The binder covered a largely nonpolar surface of thioredoxin H-type, formed mostly by loops, with a helix and a strand contributing at its margins.

Target sequence: MAEEAQVIACHTVQEWNEKFQKAKDSGKLIVIDFTASWCGPCRVITPYVSELAKKFPHVAFFKVDVDDLKDVAEEYKVEAMPSFVILKEGQEVERIVGARKDELLHKIAVHAPITA

Starting sequence of the 69-residue minibinder: QPLPPGGQERRWRYDLPDGNYYEIVARRNSPEARWDWFAIPFVDGRPLFPISLRADSLDEAEALVEAMQ

In silico complex, binder last:
């Protein structure tokens, strides 16, 4: 039975630490969507990222607001939004800057293909 | 997007070696508001989606655009 996949929106450091560690322990590919409330392009791509989460239930999707979680954004050196950081086995393997839908899909599929 | 009354906008061009470019834009809806900085990539003369920049000056915005290369 397939679980409903959703983008995990983290707003506090405690929530981030707990859920991010759980995702790393699961062995799933992790996609972090770095966003900001003042970022118009971020709002435009949000529905698309939600669709990707449904298509890739074996991937953990996070949404991190750079103003709420400044230390996380600084750790990943995020200064442009939207930015998508893809982690495999805890290590950054891809980064996409901008609302580049096709590139995001392609890079996720390469690292976490849909099994047929 | 059109500017509201009292809105301000400044634009700069950042050229790339391949003939593509970015427009770096600083925009605010009123004189009291903070400047929003963003870059618009232009590929083959067509604008792509803007990229929001965490910047407080042209120098910072240019540095961020350079770093994206």
């Amino acid at each position: 039975m397939a679980e409903e996949a959703q983008v995990i929106a983290c707003h506090t450091v405690q929530e981030w630490n707990e859920k991010f560690q759980k995702a790393k322990d699961s062995g799933k590919l992790i996609v972090i969507d770095f966003t900001a409330s003042w970022c118009g392009p971020c709002r435009v791509i949000t529905p698309y990222v939600s669709e990707l989460a449904k298509k890739f239930p074996h991937v953990a999707f996070f949404k991190v607001d750079v103003d709420d979680l400044k230390d996380v954004a600084e750790e990943y050196k995020v200064e442009a939004m939207p930015s998508f950081v893809i982690l495999k086995e805890g290590q950054e393997v891809e980064r996409i800057v901008g609302a580049r839908k096709d590139e995001l899909l392609h890079k996720i599929a390469v690292h976490a293909p849909i099994t047929a | 997007q059109p500017l509201p009354p009292g809105g301000q906008e400044r634009r700069w061009r950042y050229d790339l070696p391949d003939g593509n470019y970015y427009e770096i834009v600083a925009r605010r809806n009123s004189p009291e508001a903070r400047w929003d900085w963003f870059a618009i990539p232009f590929v083959d003369g067509r604008p792509l989606f803007p990229i929001s920049l965490r910047a407080d000056s042209l120098d910072e915005a240019e540095a961020l655009v350079e770093a994206m290369q």

All structures were predicted, and every change in binding was computed from them rather than measured.

## Variant 1: S52A/M68L

The binder's loop residue Ser52 lay against target Trp38, Cys39 and Met81, while its helical Met68 grazed target Ala80 and Val97. When introduced together, S52A/M68L greatly improved predicted binding and were carried forward. Ala52 kept only a backbone hydrogen bond to target Met81, Leu68 met target Pro41, and binder Ile51 left target Gly98. Neither substitution could be credited alone.

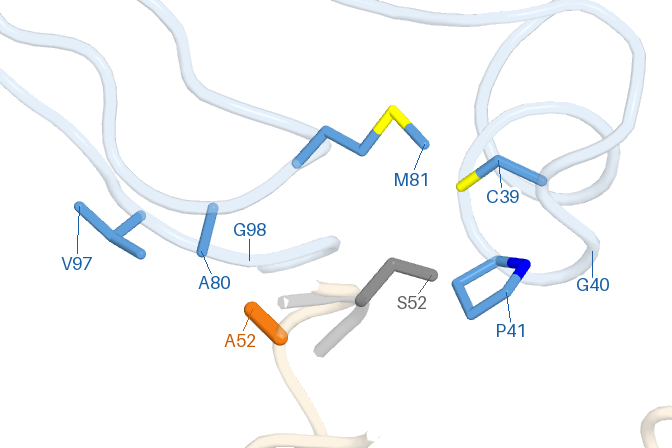
S52A, with the old side chain gray, the new one orange, and target residues including Cys39, Met81 and Val97 blue. Each close-up shows one of several predicted models, with close polar atoms joined by dashes; some don't hold up in repeat predictions, and the text doesn't count them.

## Variant 2: F38E/A52W

Binder Phe38, on the third strand, touched target Ala80, and Ala52 bonded to target Met81. The F38E/A52W variant was a weaker predicted binder than the best design so far. The pose shifted: Trp52 added contacts with target Trp38 and Ala80, while Glu38 only brushed target Pro41. Either crowding or the lost phenyl ring may have been responsible.

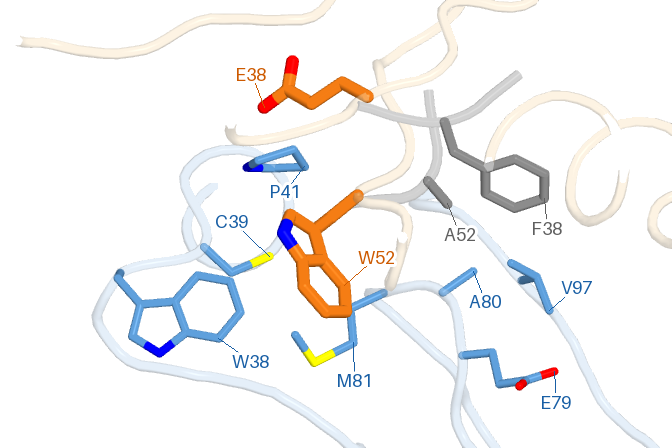
F38E/A52W near target Trp38, Pro41, Ala80 and Met81.

## Variant 3: L48G

Leu48, in the binder's loop, rested on target Trp38. Swapping in L48G left a much weaker predicted binder. No reliable bound structure emerged. Glycine probably uncovered the tryptophan ring and made the loop more flexible.

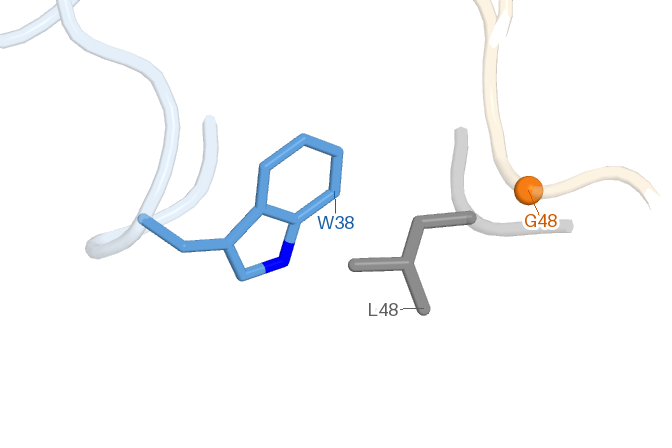
L48G beside target Trp38.

## Variant 4: I51N

In the same loop, Ile51 contacted target Trp38 and Pro41. With I51N, predicted affinity fell sharply. The binder could not be placed with confidence, perhaps because a polar amide suited these two nonpolar rings poorly.

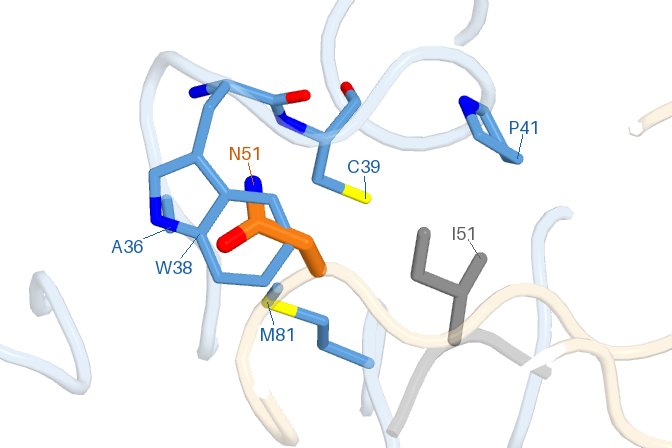
I51N laid onto the earlier design's pose, near target Trp38, Cys39 and Pro41.

## Variant 5: A52G

Binder Ala52 held target Met81 through its backbone. Once introduced, A52G severely impaired predicted binding, and the docking became uncertain. Glycine can form the same hydrogen bond, so alanine's advantage may have lain in restraining the backbone.

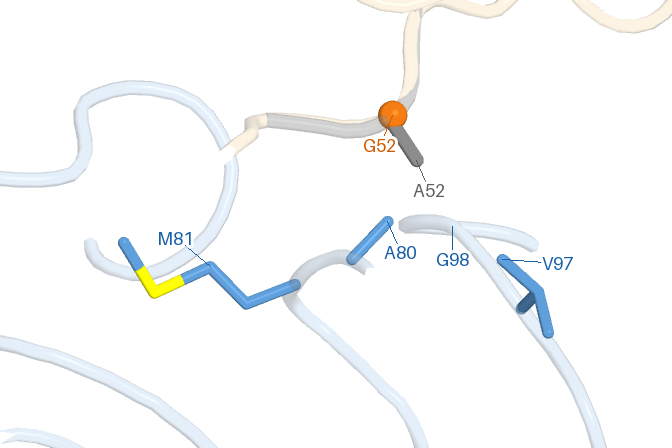
A52G superimposed on the earlier design's pose, near target Ala80, Met81 and Val97.

## Variant 6: L48F/A52E

Binder Leu48 covered target Trp38, and Ala52 paired with target Met81. The L48F/A52E variant was predicted to bind far more weakly than the best design so far. It gave no dependable complex. A bulkier ring, a charge on a nonpolar surface, or both could have interfered.

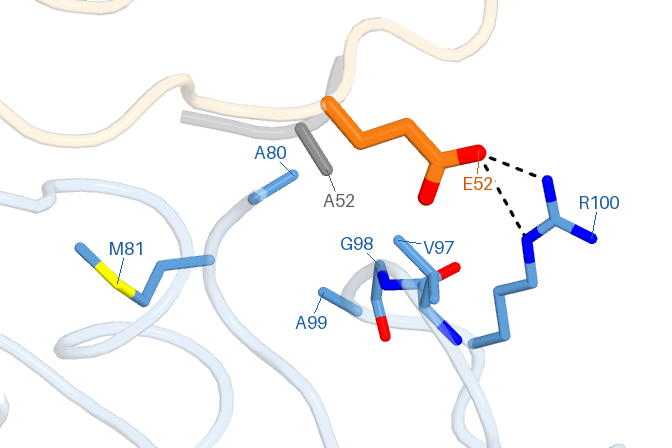
A52E near target Met81, Val97 and Arg100.

## Variant 7: A52Y

Binder Ala52 carried only a methyl group beside its bond to target Met81. Swapping in A52Y left the binder much weaker in the prediction, with no convincing placement. The phenol ring was probably hard to accommodate in the existing pose.

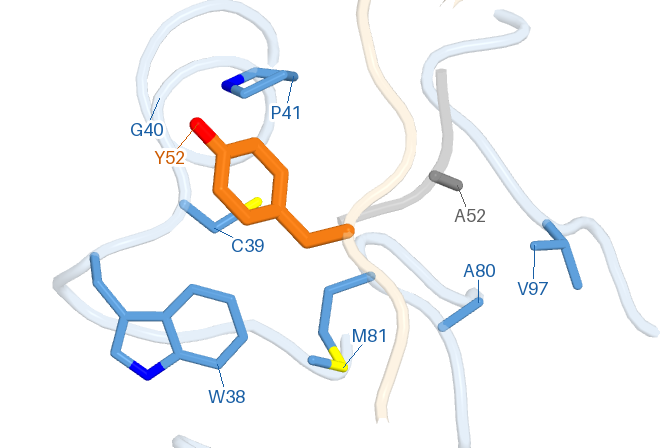
A52Y among target Trp38, Cys39, Pro41 and Met81.

## Variant 8: F49L

In the best design so far, the binder's loop residue Phe49 nestled among target Trp38, Val66, Val78, Glu79, Ala80 and Met81. With F49L, computed affinity fell. Leu49 lost target Trp38 and Ala80 but kept the others, suggesting that it filled the site less completely than the aromatic ring.

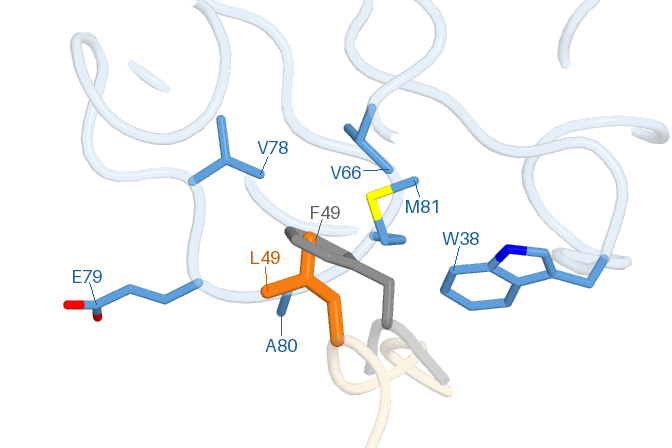
F49L among target Trp38, Val66, Val78 and Met81.

## Variant 9: P41D/A52L

The binder's Pro41, on its third strand, touched target Trp38, while Ala52 bonded to target Met81. Introducing P41D/A52L greatly impaired modelled binding. Asp41 merely grazed target Arg100, whereas Leu52 kept the bond and reached target Trp38 and Cys39. The added contacts apparently could not offset the lost proline, the new charge or the extra bulk.

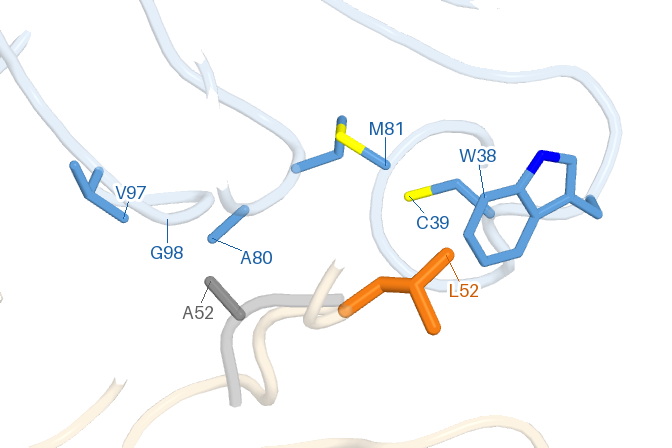
A52L near target Trp38, Cys39 and Met81.

## Variant 10: F38E/I51S

Binder Phe38 lay on target Ala80, and Ile51 on target Trp38 and Pro41. The F38E/I51S variant was a far weaker predicted binder than the best design so far. Its position on the target was unresolved, plausibly because both substitutions replaced hydrophobic contacts with groups that favor water.

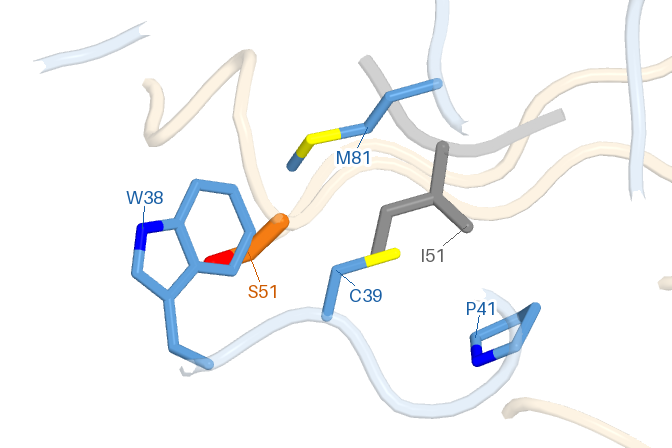
I51S laid onto the earlier design's pose, beside target Trp38 and Pro41.

## Variant 11: F49I/A52Y

Binder Phe49 filled the site between target Trp38 and Val66, and Ala52 paired with target Met81. Swapping in F49I/A52Y made expected binding much weaker. No trustworthy pose resulted. Because A52Y had done the same alone, the effect of the branched isoleucine remained unknown.

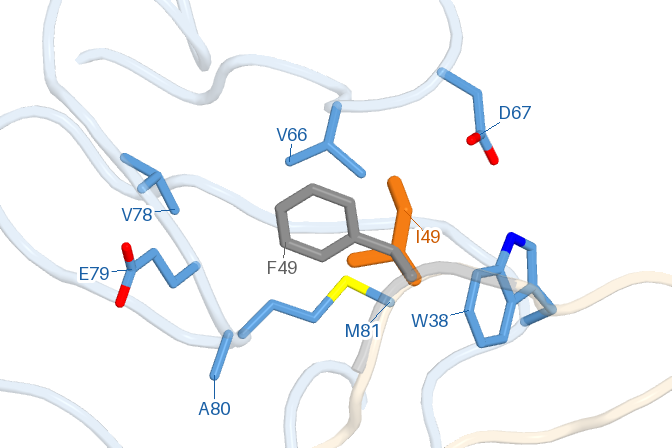
F49I superimposed on the earlier design's pose, among target Trp38, Val66 and Met81.

## Variant 12: R54Y

The binder's loop residue Arg54 made only glancing contact with target Ala99 and Arg100. With R54Y, predicted affinity dropped steeply. Tyr54 lay against target Arg100, a contact that did not explain the loss.

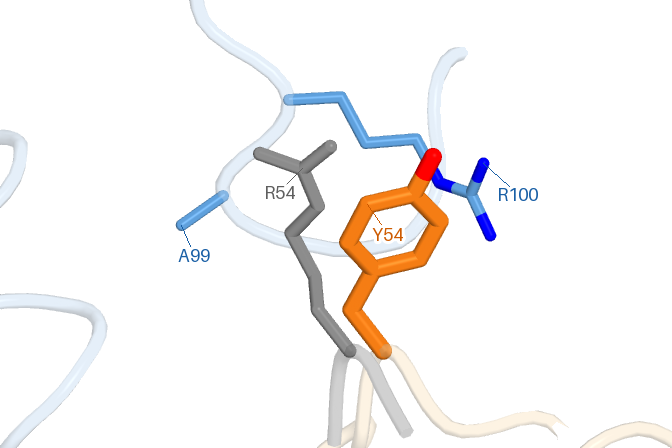
R54Y beside target Ala99 and Arg100.

## Variant 13: R54L

Binder Arg54, at the fringe of target Ala99 and Arg100, was next replaced by leucine. When introduced, R54L improved predicted binding and was carried forward. Leu54 settled against target Gly98, Ala99 and Arg100, while binder Pro50 gained target Glu79 and binder Ala52 gained target Val97. Tyrosine had also removed the positive charge, so leucine's size and shape probably mattered more than relief of repulsion.

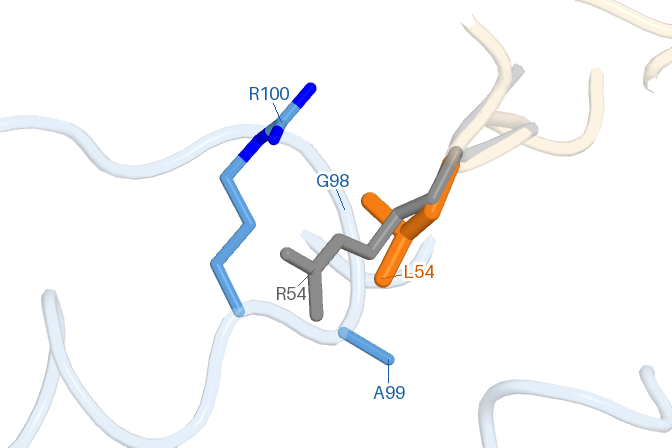
R54L beside target Gly98, Ala99 and Arg100.

## Variant 14: L68M

Leu68, on the binder's helix, touched target Pro41. The L68M variant, which restored the starting residue, was a stronger predicted binder than the best design so far and replaced it. Met68 kept that contact, and binder Ile51 gained target Cys39. The flexible, unbranched methionine may have allowed a closer fit.

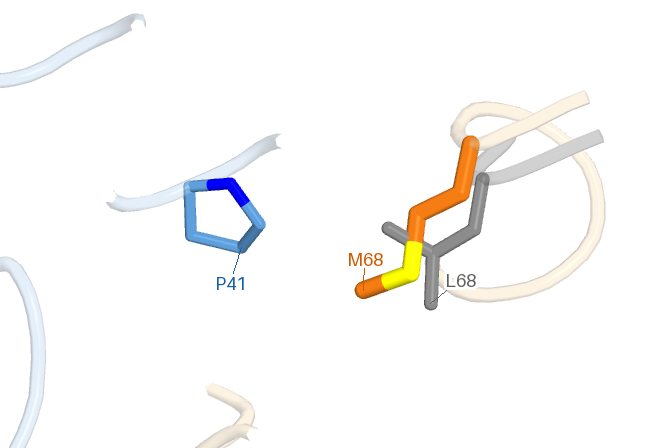
L68M beside target Pro41.

## Variant 15: A52I/M68F

Binder Ala52 now met target Met81 and Val97, and Met68 rested on target Pro41. Swapping in A52I/M68F left a weaker predicted binder. Ile52 added target Ala80 and Gly98, and Phe68 added target Gly40 and a backbone hydrogen bond to target Arg43. However, binder Phe38 and Phe49 lost target Ala80, and binder Pro50 lost target Glu79, suggesting that the added bulk displaced other contacts.

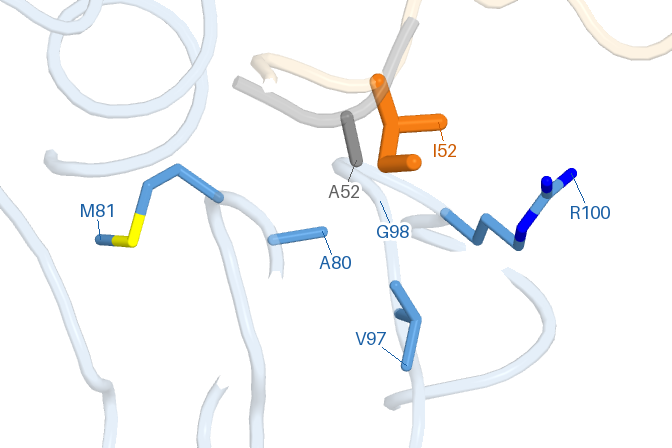
A52I near target Ala80, Met81, Val97 and Gly98.

## Variant 16: D36R

Asp36, on the binder's third strand, had no consistent contact with the target. With D36R, predicted affinity stayed about where it was, and the substitution was not kept. Arg36 only skimmed target Glu79, probably too loosely for the opposite charges to help.

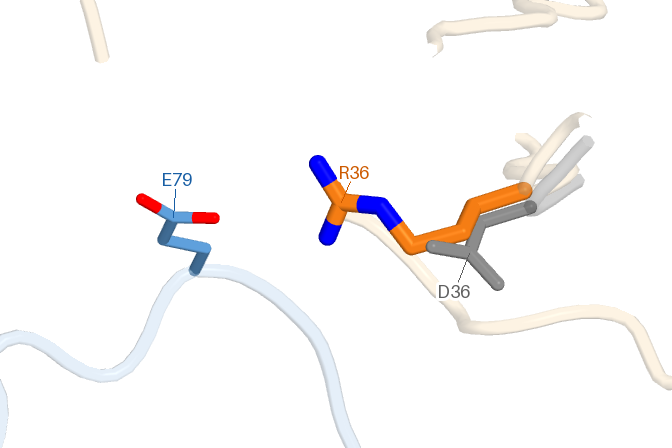
D36R near target Glu79.

## Variant 17: L48G/L54D

Binder Leu48 lay on target Trp38, and Leu54 on target Arg100. Introducing L48G/L54D severely impaired predicted binding. No reliable complex was obtained, although aspartate could in principle pair with arginine. L48G alone had caused a large loss, so the part played by Asp54 was unclear.

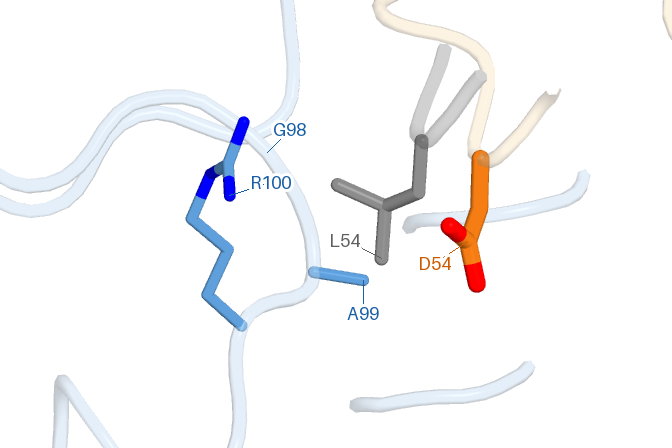
L54D beside target Gly98, Ala99 and Arg100.

## The best design and the target's preferences

Variant 14 was the best overall. It differed from the start by S52A/R54L and was predicted to bind far better, through a confidently modelled interface.

Final sequence: QPLPPGGQERRWRYDLPDGNYYEIVARRNSPEARWDWFAIPFVDGRPLFPIALLADSLDEAEALVEAMQ

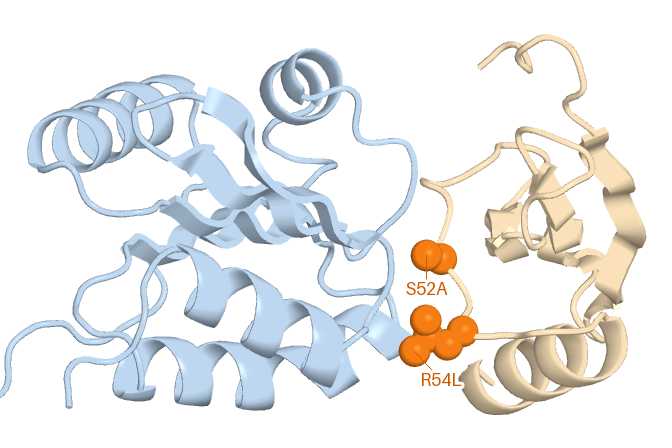
The final complex, with the target pale blue, the binder pale orange and the S52A/R54L side chains as orange spheres.

The predictions favored an interface carried by a hydrophobic binder loop. Leu48 and Ile51 covered target Trp38, and the aromatic Phe49 filled the site between target Trp38, Val66 and residues 78 to 81. Binder Pro50 and Ala52 both formed backbone hydrogen bonds with target Met81. Alanine was preferred at binder position 52, leucine over arginine or tyrosine at 54, and methionine over leucine at 68. Binder Phe38 and Pro41 added nonpolar contacts, although neither was changed alone.

The predictions disfavored glycine at binder positions 48 and 52, polar side chains at 51, and loss of the ring at 49. Every variant that enlarged Ala52 also fared worse, even when that residue gained contacts, though only tyrosine was tested alone.